Reading an antibody interface on an actinomycete hydrolase-like protein

The starting design is an antibody Fv that sits across several helices and nearby loops of its target, a KANL3/Tex30 alpha/beta hydrolase-like domain-containing protein from Actinomycetes. All structures and binding outcomes here come from computer prediction rather than measurement.

Target sequence: MTVAEAVGSALGIPVLRLDFPARLAGRRAPDRAPVAVAHVHEQAAAFCAEHRIEPDALLLGGRSYGGRMCSMAVAEGLPCAGLALLSYPLHPPGKPERLRVEHFGALVVPVLWVSGERDPFGRPDEVDAHVGAIPGPVTRVHLPGAHDVRGKDAEVAAAVVDWAARL

Starting design: VH: EVQLQQSGPELVKPGASVKMSCKASGYTFILYDIHWNKQSHGKSLEWIGYIDTYDGDTGYNHKFKGKATLTVDKSSSTAYMDVRTLTSEDSAVYYCGRETHGVLTYWGQGTTLTVSS VL: DVLMTQTPLSLPVSLGDQASISCRSSQTVSVYNGKYFLEWYLQKPGQSPKLLIYKASNRYSGVPDRFSGSGSGTDFTLKISRVEAEDLGVYYCFQDTNNIFTFGGGTKLEIK

Here is the predicted structure of the unmutated complex.
Amino acid sequence: MTVAEAVGSALGIPVLRLDFPARLAGRRAPDRAPVAVAHVHEQAAAFCAEHRIEPDALLLGGRSYGGRMCSMAVAEGLPCAGLALLSYPLHPPGKPERLRVEHFGALVVPVLWVSGERDPFGRPDEVDAHVGAIPGPVTRVHLPGAHDVRGKDAEVAAAVVDWAARL
Amino acid sequence: EVQLQQSGPELVKPGASVKMSCKASGYTFILYDIHWNKQSHGKSLEWIGYIDTYDGDTGYNHKFKGKATLTVDKSSSTAYMDVRTLTSEDSAVYYCGRETHGVLTYWGQGTTLTVSS
Amino acid sequence: DVLMTQTPLSLPVSLGDQASISCRSSQTVSVYNGKYFLEWYLQKPGQSPKLLIYKASNRYSGVPDRFSGSGSGTDFTLKISRVEAEDLGVYYCFQDTNNIFTFGGGTKLEIK
Repeated sequence: MTVAEAVGSALGIPVLRLDFPARLAGRRAPDRAPVAVAHVHEQAAAFCAEHRIEPDALLLGGRSYGGRMCSMAVAEGLPCAGLALLSYPLHPPGKPERLRVEHFGALVVPVLWVSGERDPFGRPDEVDAHVGAIPGPVTRVHLPGAHDVRGKDAEVAAAVVDWAARL
Repeated sequence: EVQLQQSGPELVKPGASVKMSCKASGYTFILYDIHWNKQSHGKSLEWIGYIDTYDGDTGYNHKFKGKATLTVDKSSSTAYMDVRTLTSEDSAVYYCGRETHGVLTYWGQGTTLTVSS
Repeated sequence: DVLMTQTPLSLPVSLGDQASISCRSSQTVSVYNGKYFLEWYLQKPGQSPKLLIYKASNRYSGVPDRFSGSGSGTDFTLKISRVEAEDLGVYYCFQDTNNIFTFGGGTKLEIK
């Protein structure tokens, strides 16, 4: 059971798990950001329409690249009730100067931040240095592990459920 | 309102270089890619390339790689195109444009480049 | 390199006529969620191009419903059901194949 499916089951709500086209086709490189962000907007709108969900009641989020694209969509103004960032890639491994934080000032919704303690894409001290730029209330959860937080899907799902219940 | 204000006309000699600007306003610059396009007098549009305004990554039409260089200045919300080793074939109107979710949506007014000996 | 063949190069019409413009790509245009990355633009004399149709069939905001786009794969069509004077100018298709973008050669819509 995926994190998304576990959260949906625990909260009794419909859930949509997004896959980006480059990933579905097995391509190595991700889609360009504008294409991926467009996909988030389109799928969020279709999901809200299909399930008759008010846009500002939508919970949005993702792991790594997918989470970053969701945060870019929110920075553009995509309405949602909260944004869950799972293993957000602050920078490529070995390139800490290539920060992906410049849009954080536009994130005015509640944010859940779940990251591994040894994540080479962003250590806890690096996360601490940058999440203060997010105007929305930020909930931080640190888990043992690296970028994929392998073997911790239940703990990630529980963190999302607990956070969502308090919204 | 989204606006792309391009720099003024250029008259230059063959062999020189020119750097044109495209100043964006009315939106958050780093969220949308900028494209550049060429149109010689009486001819069709040609795509030159794009630049990701967030991280500076570029993609170029093969015909313009090495000829055109795309850059951005985030602090001034300005995209630049540098065209080197100019010839009369580079005489054209050059347009910048903003991509919205994979679609080139907004266009600047164009910069006329005249390369004349 | 992707080639876009746009036909006809010139399309003389009378006001009120139907008009049809074709673009053919040498390779399948990129598709995302069933939507092809192909746009149509109108460039009036002395103006920047303006977006009419995006992702093959979607009218951009403010574009009259007499404009419609269709097609898939390599073959795309723009139709104007009743040409008006404001529709005159040069039409361009524009495609994305694996992040390499190409304009068609243009079609001049003009009065007979």

Residues are numbered sequentially along each chain, without an antibody numbering scheme. Binder residues are called heavy or light, and all others belong to the target.

Heavy Asp33, heavy Glu99, heavy Tyr50 and light Asn99 gather around Arg32. Heavy CDR-H1 runs from Glu76 to Glu102 and His103, CDR-H2 meets the loop from Arg98 to His103, and the light chain reaches Val35 and Glu42. Each variant makes one swap in the reference, the best design so far, which is initially the starting design.

What happens when heavy E99L puts leucine in CDR-H3? The variant scores far below the reference. Heavy Glu99 forms a salt bridge with Arg32 and rests against Pro34, whereas the leucine variant has no reliably predicted placement. Leucine could plausibly cover a proline, but it cannot balance arginine's charge.

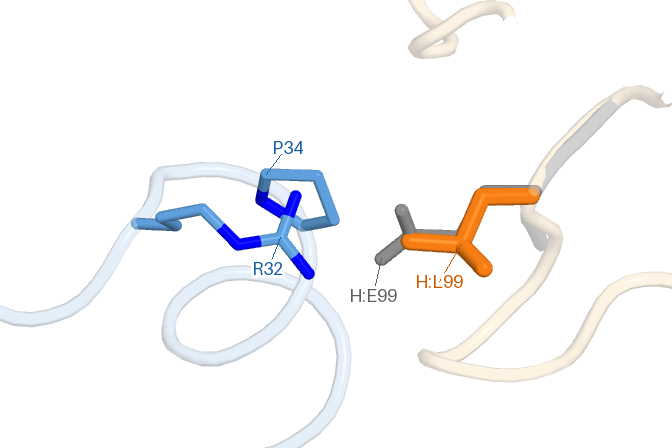
Heavy E99L near Arg32 and Pro34, laid onto the earlier design's pose, with the old side chain gray, the new one orange and target residues blue. The close-ups each come from a single predicted structure, whose polar contacts are dashed; a bond that most other predictions lack is treated as absent in the text.

How does heavy D55R, a charge reversal in CDR-H2, fare? It is predicted to weaken binding sharply. Heavy Asp55 only grazes Arg98, yet with arginine here the complex becomes uncertain. A long, positive side chain may be hard to accommodate near Arg68 and Arg98.

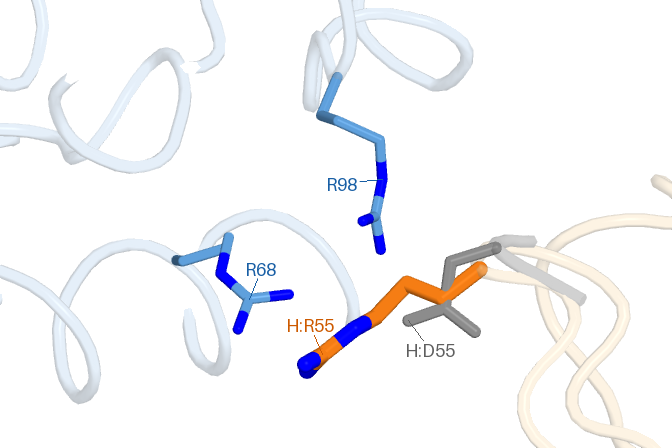
Heavy D55R with the target's Arg68 and Arg98.

What does heavy Y54Q do next door? This swap is expected to help, and the variant becomes the reference. Heavy Tyr54 lies against Met72, Arg100, Glu102 and His103, hydrogen bonding to His103 and the backbone of Val101 and Glu102. Glutamine gives up Met72 and Val101 but stays against Arg100 and hydrogen bonds to Arg68, Glu102 and His103. Its flexible amide, both donor and acceptor, may suit this polar patch better than a ring.

Elsewhere, heavy Tyr32 gains a hydrogen bond to Glu76, heavy His101 settles against that same glutamate, and heavy Lys74 bonds to the Leu99 backbone. Light Phe37 loses touch with Val35.

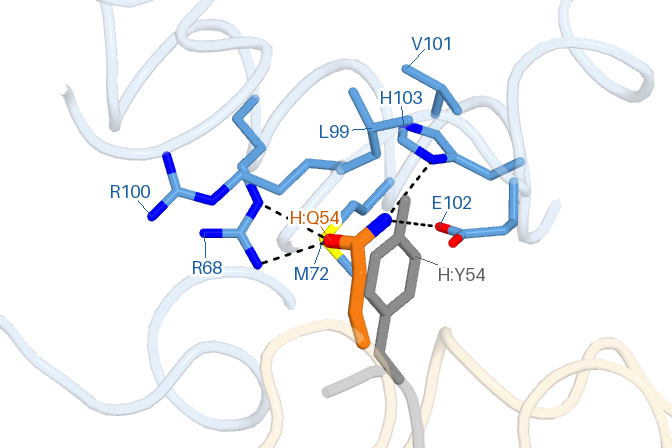
Heavy Y54Q among target residues including Arg68, Met72, Arg100, Glu102 and His103.

With heavy Gln54 in place, what comes of heavy D55W? The variant falls far below the reference in score. Heavy Asp55 now makes a backbone hydrogen bond with Arg98, while tryptophan leaves the binding arrangement unresolved. Added bulk and the loss of negative charge beside arginines are both plausible causes.

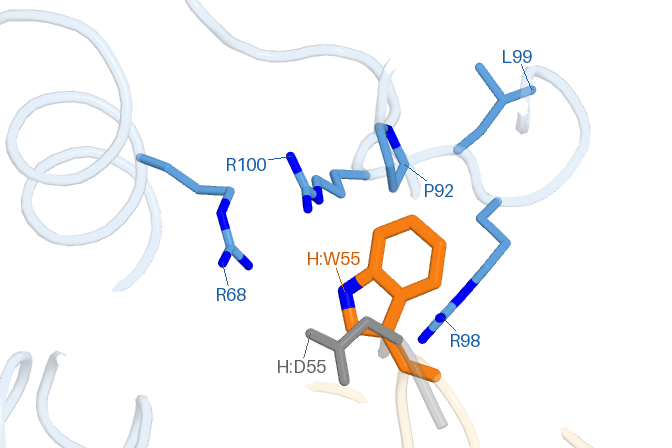
Heavy D55W near target residues including Arg68, Arg98 and Arg100.

How does heavy Y32K compare, facing the acidic Glu76? It is expected to hurt. Heavy Tyr32 both hydrogen bonds to Glu76 and lies against it, and lysine trades these contacts for a salt bridge. Heavy Asp52 also pairs with Arg68, heavy Asp55 pairs with Arg100, and light Phe37 returns to Val35. These gains do not explain the decline, though the ring may provide a fit that a flexible lysine lacks.

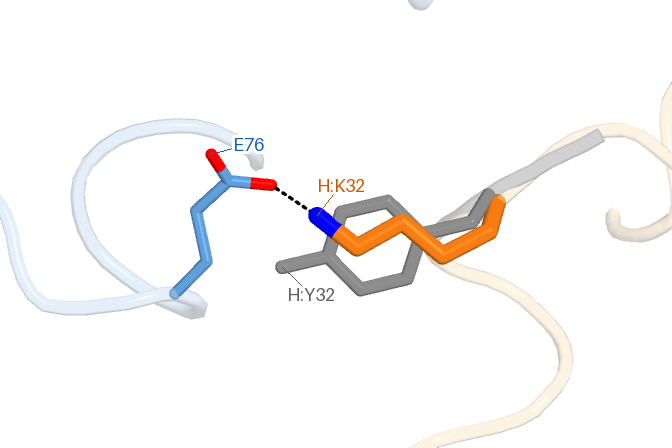
Heavy Y32K with the target's Glu76.

What about light N99W in CDR-L3? Predicted binding weakens greatly. Light Asn99 touches Arg32 and hydrogen bonds to it, but the tryptophan variant cannot be positioned with confidence. Although tryptophan can stack with arginine, it may be too large for a spot already ringed by binder side chains.

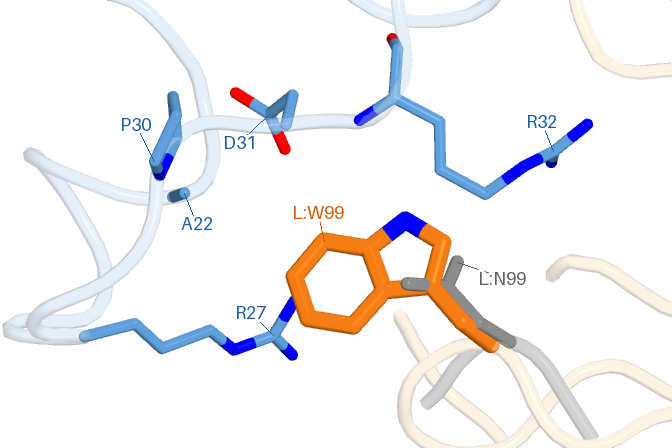
Light N99W near target residues including Arg27, Asp31 and Arg32.

Where does heavy I30R leave the design? It scores far below the reference. Heavy Ile30, in CDR-H1, nestles against Glu102 and His103. Arginine might in principle pair with that glutamate, but no dependable complex emerges. Its length, or a positive charge close to the existing Glu102 partner heavy Lys74, may be the difficulty.

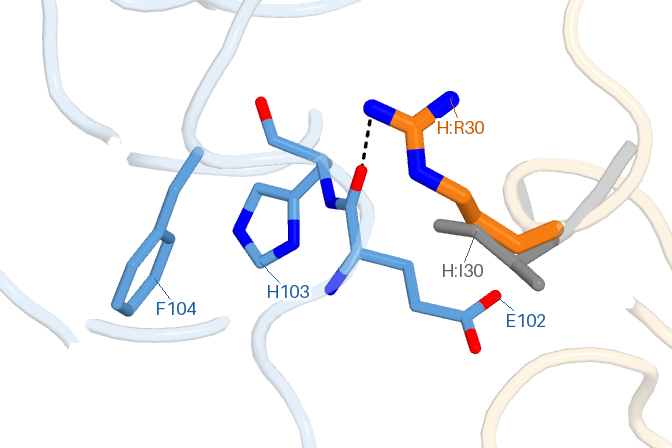
Heavy I30R with the target's Glu102, His103 and Phe104.

What is the effect of heavy H101R in CDR-H3? The variant scores about level with the reference, so histidine stays. Heavy His101 touches Ala38, His41 and Glu76 and hydrogen bonds to Glu76. Arginine keeps the Ala38 and His41 contacts, adds a hydrogen bond to His41 and forms a salt bridge with Glu76. Either side chain seems able to span these helices, and the charge brings no clear advantage.

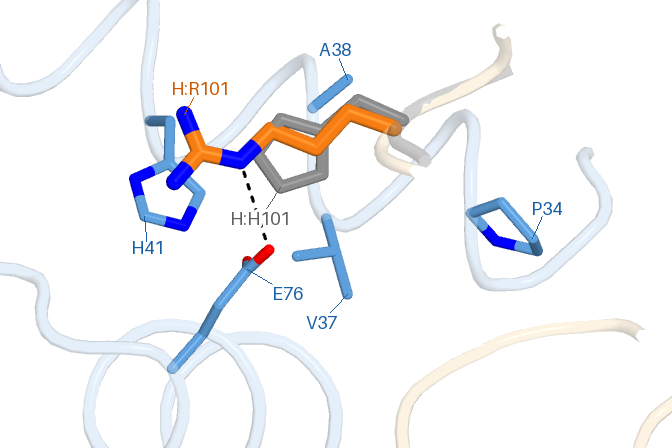
Heavy H101R among target residues including Ala38, His41 and Glu76.

How does the interface respond to heavy E99K? The swap is expected to hurt badly. The glutamate's salt bridge to Arg32 and contact with Pro34 give way to an uncertain pose, and lysine would bring like charges together. Since neutral leucine also fares poorly, the acid itself appears to matter.

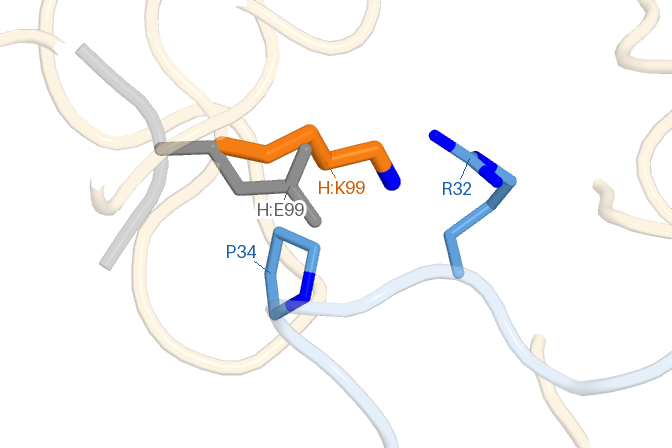
Heavy E99K with the target's Arg32 and Pro34.

What follows from heavy L31F, a larger hydrophobic residue in CDR-H1? It is predicted to weaken binding. Phenylalanine meets Met72, Ala75 and Glu76 just as leucine does, but its neighbours lose contacts: heavy Ile30 with His103, heavy Tyr32 with Glu76 and heavy His101 with His41. The ring may nudge them out of position. New salt bridges from heavy Asp52 to Arg68 and heavy Asp55 to Arg100, and contact between light Asn98 and Arg27, apparently do not compensate.

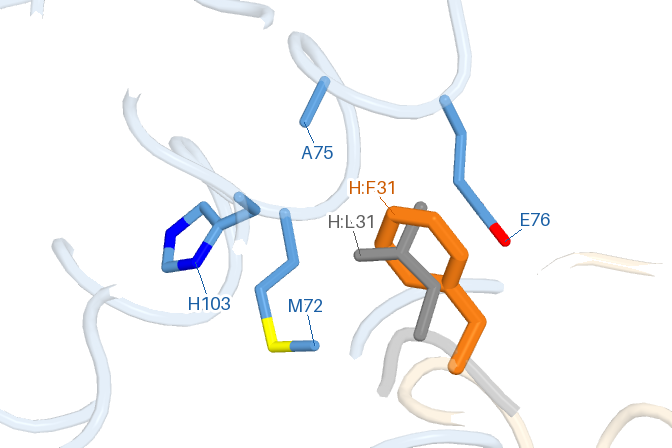
Heavy L31F with the target's Met72, Ala75, Glu76 and His103.

And heavy D55Y? This variant lands far beneath the reference in score. Where aspartate has its backbone hydrogen bond with Arg98, tyrosine yields no trustworthy arrangement. Arginine, tryptophan and tyrosine all add size and remove the negative charge, so these variants cannot separate the two effects.

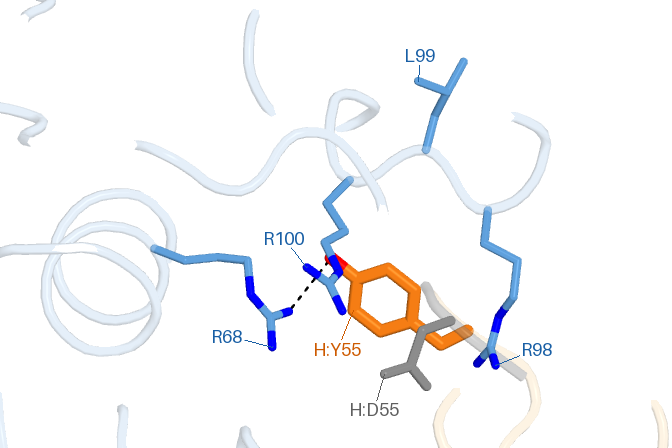
Heavy D55Y with the target's Arg68, Arg98, Leu99 and Arg100.

What does heavy L32 bring, by way of the swap Y32L? It is predicted to weaken binding severely, leaving the pose in doubt. Leucine is hydrophobic but cannot reproduce tyrosine's hydrogen bond to Glu76. Together with the milder decline for lysine, this suggests that Glu76 needs a polar partner here and does best when that partner also has a ring.

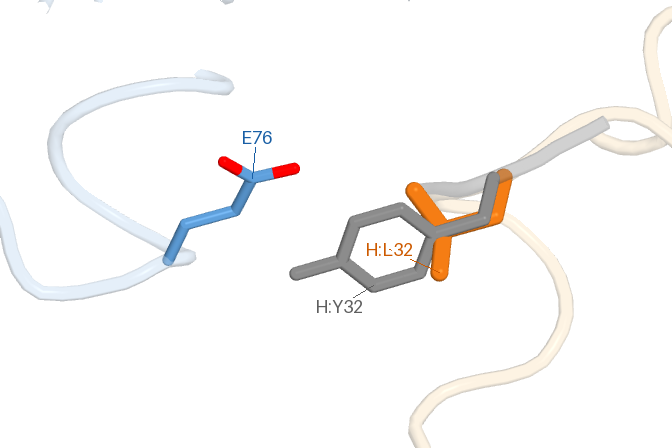
Heavy Y32L with the target's Glu76.

What difference does a methyl group make in heavy G102A? The variant scores above the reference and replaces it, carrying heavy Gln54 along. Heavy Gly102, in CDR-H3, only brushes Pro34, whereas alanine rests against Val35. The methyl probably fills a small hydrophobic gap and may also stiffen the loop.

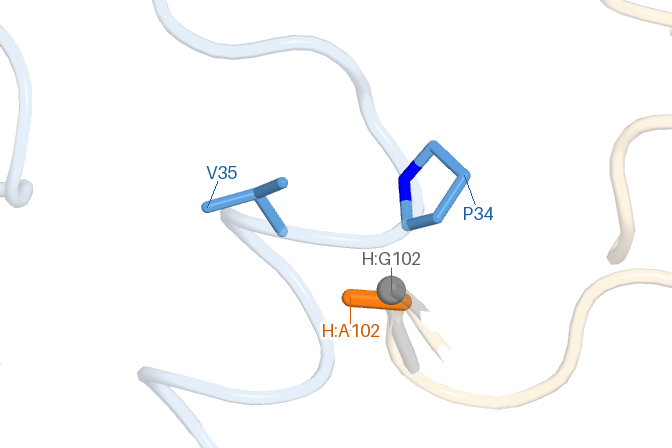
Heavy G102A with the target's Pro34 and Val35.

What if heavy I30V takes a carbon away? This is predicted to strengthen binding, and valine joins heavy Gln54 and heavy Ala102 in the reference. Isoleucine touches Glu102 and His103, while valine keeps only Glu102. The contacts alone do not explain the gain, but a shorter side chain may let the loop sit more comfortably.

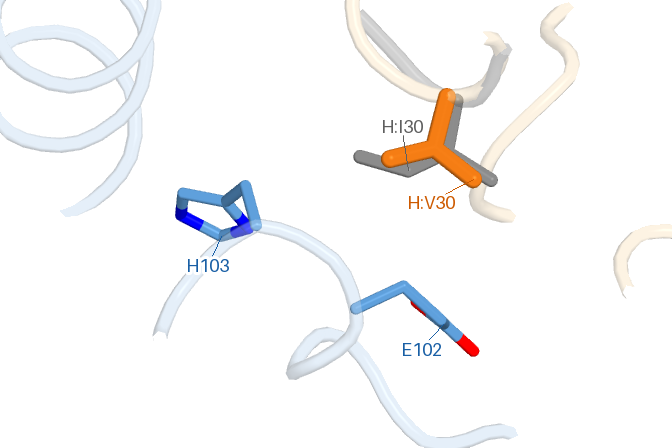
Heavy I30V with the target's Glu102 and His103.

How does heavy V30Y perform at the same position? It is expected to hurt. Tyrosine keeps valine's contact with Glu102, adds a hydrogen bond to its backbone and reaches His103, while heavy Gln54 picks up Met72. However, heavy Leu31 loses His103 and heavy Lys74 loses its bond to the Leu99 backbone. Taken together, the results for valine, isoleucine, tyrosine and arginine suggest that a compact side chain fits best.

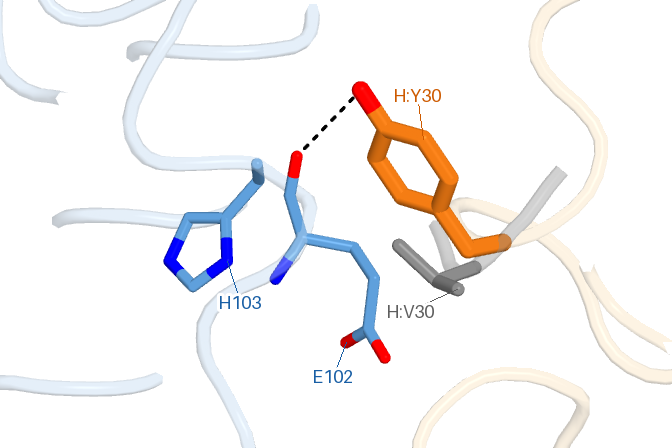
Heavy V30Y with the target's Glu102 and His103.

What becomes of the design with light F101S in CDR-L3? Its score drops far below that of the reference. Light Phe101 only skims Arg32, and serine makes no consistent target contact. Heavy Asp52 gains a salt bridge to Arg68, light Asp96 gains one to Arg32, and light Tyr32 reaches Leu24, so the target contacts do not account for the loss. The ring may instead support the binder's own loops or the pairing of its chains.

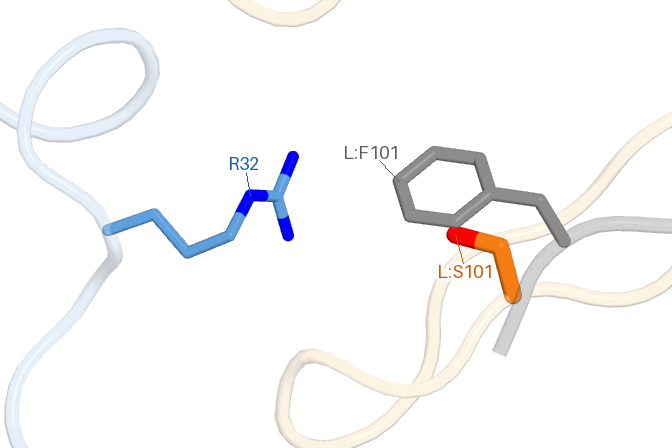
Light F101S with the target's Arg32.

The best design overall carries heavy I30V/Y54Q/G102A. It scores far above the starting design, and its interface is predicted with confidence.

Final design: VH: EVQLQQSGPELVKPGASVKMSCKASGYTFVLYDIHWNKQSHGKSLEWIGYIDTQDGDTGYNHKFKGKATLTVDKSSSTAYMDVRTLTSEDSAVYYCGRETHAVLTYWGQGTTLTVSS VL: DVLMTQTPLSLPVSLGDQASISCRSSQTVSVYNGKYFLEWYLQKPGQSPKLLIYKASNRYSGVPDRFSGSGSGTDFTLKISRVEAEDLGVYYCFQDTNNIFTFGGGTKLEIK

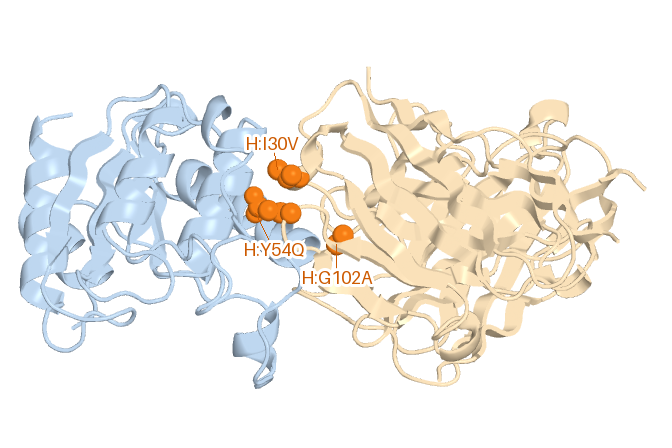
The whole final complex, with the target pale blue, the binder pale orange and the side chains that differ from the start as orange spheres.

Around Arg32, the predictions favor acidic partners, here heavy Glu99 and heavy Asp33, flanked by heavy Tyr50 and a small polar residue at light 99. Light Phe101 is worth keeping despite its slight contact. On the arginine-rich side they favor glutamine at heavy 54, bonding to Arg68 and His103, and a small acid at heavy 55. In the final design heavy Asp55 pairs with Arg68, while the untested heavy Asp57 pairs with Arg98.

Around Glu76, the preferred set is tyrosine at heavy 32, leucine at heavy 31 and histidine or arginine at heavy 101. Small hydrophobic residues do well against Val35 and Glu102, namely alanine at heavy 102 and valine at heavy 30. Heavy Lys74 pairs with Glu102 and light Lys35 and light Lys55 with Glu42, though no variant probes them.

The predictions argue against removing the acids at heavy 55 and 99, adding bulk at heavy 30, 31 and 55 or light 99, and giving up the rings at heavy 32 and light 101. They also caution against judging a swap by its new salt bridges, which appear in several variants that score below the reference.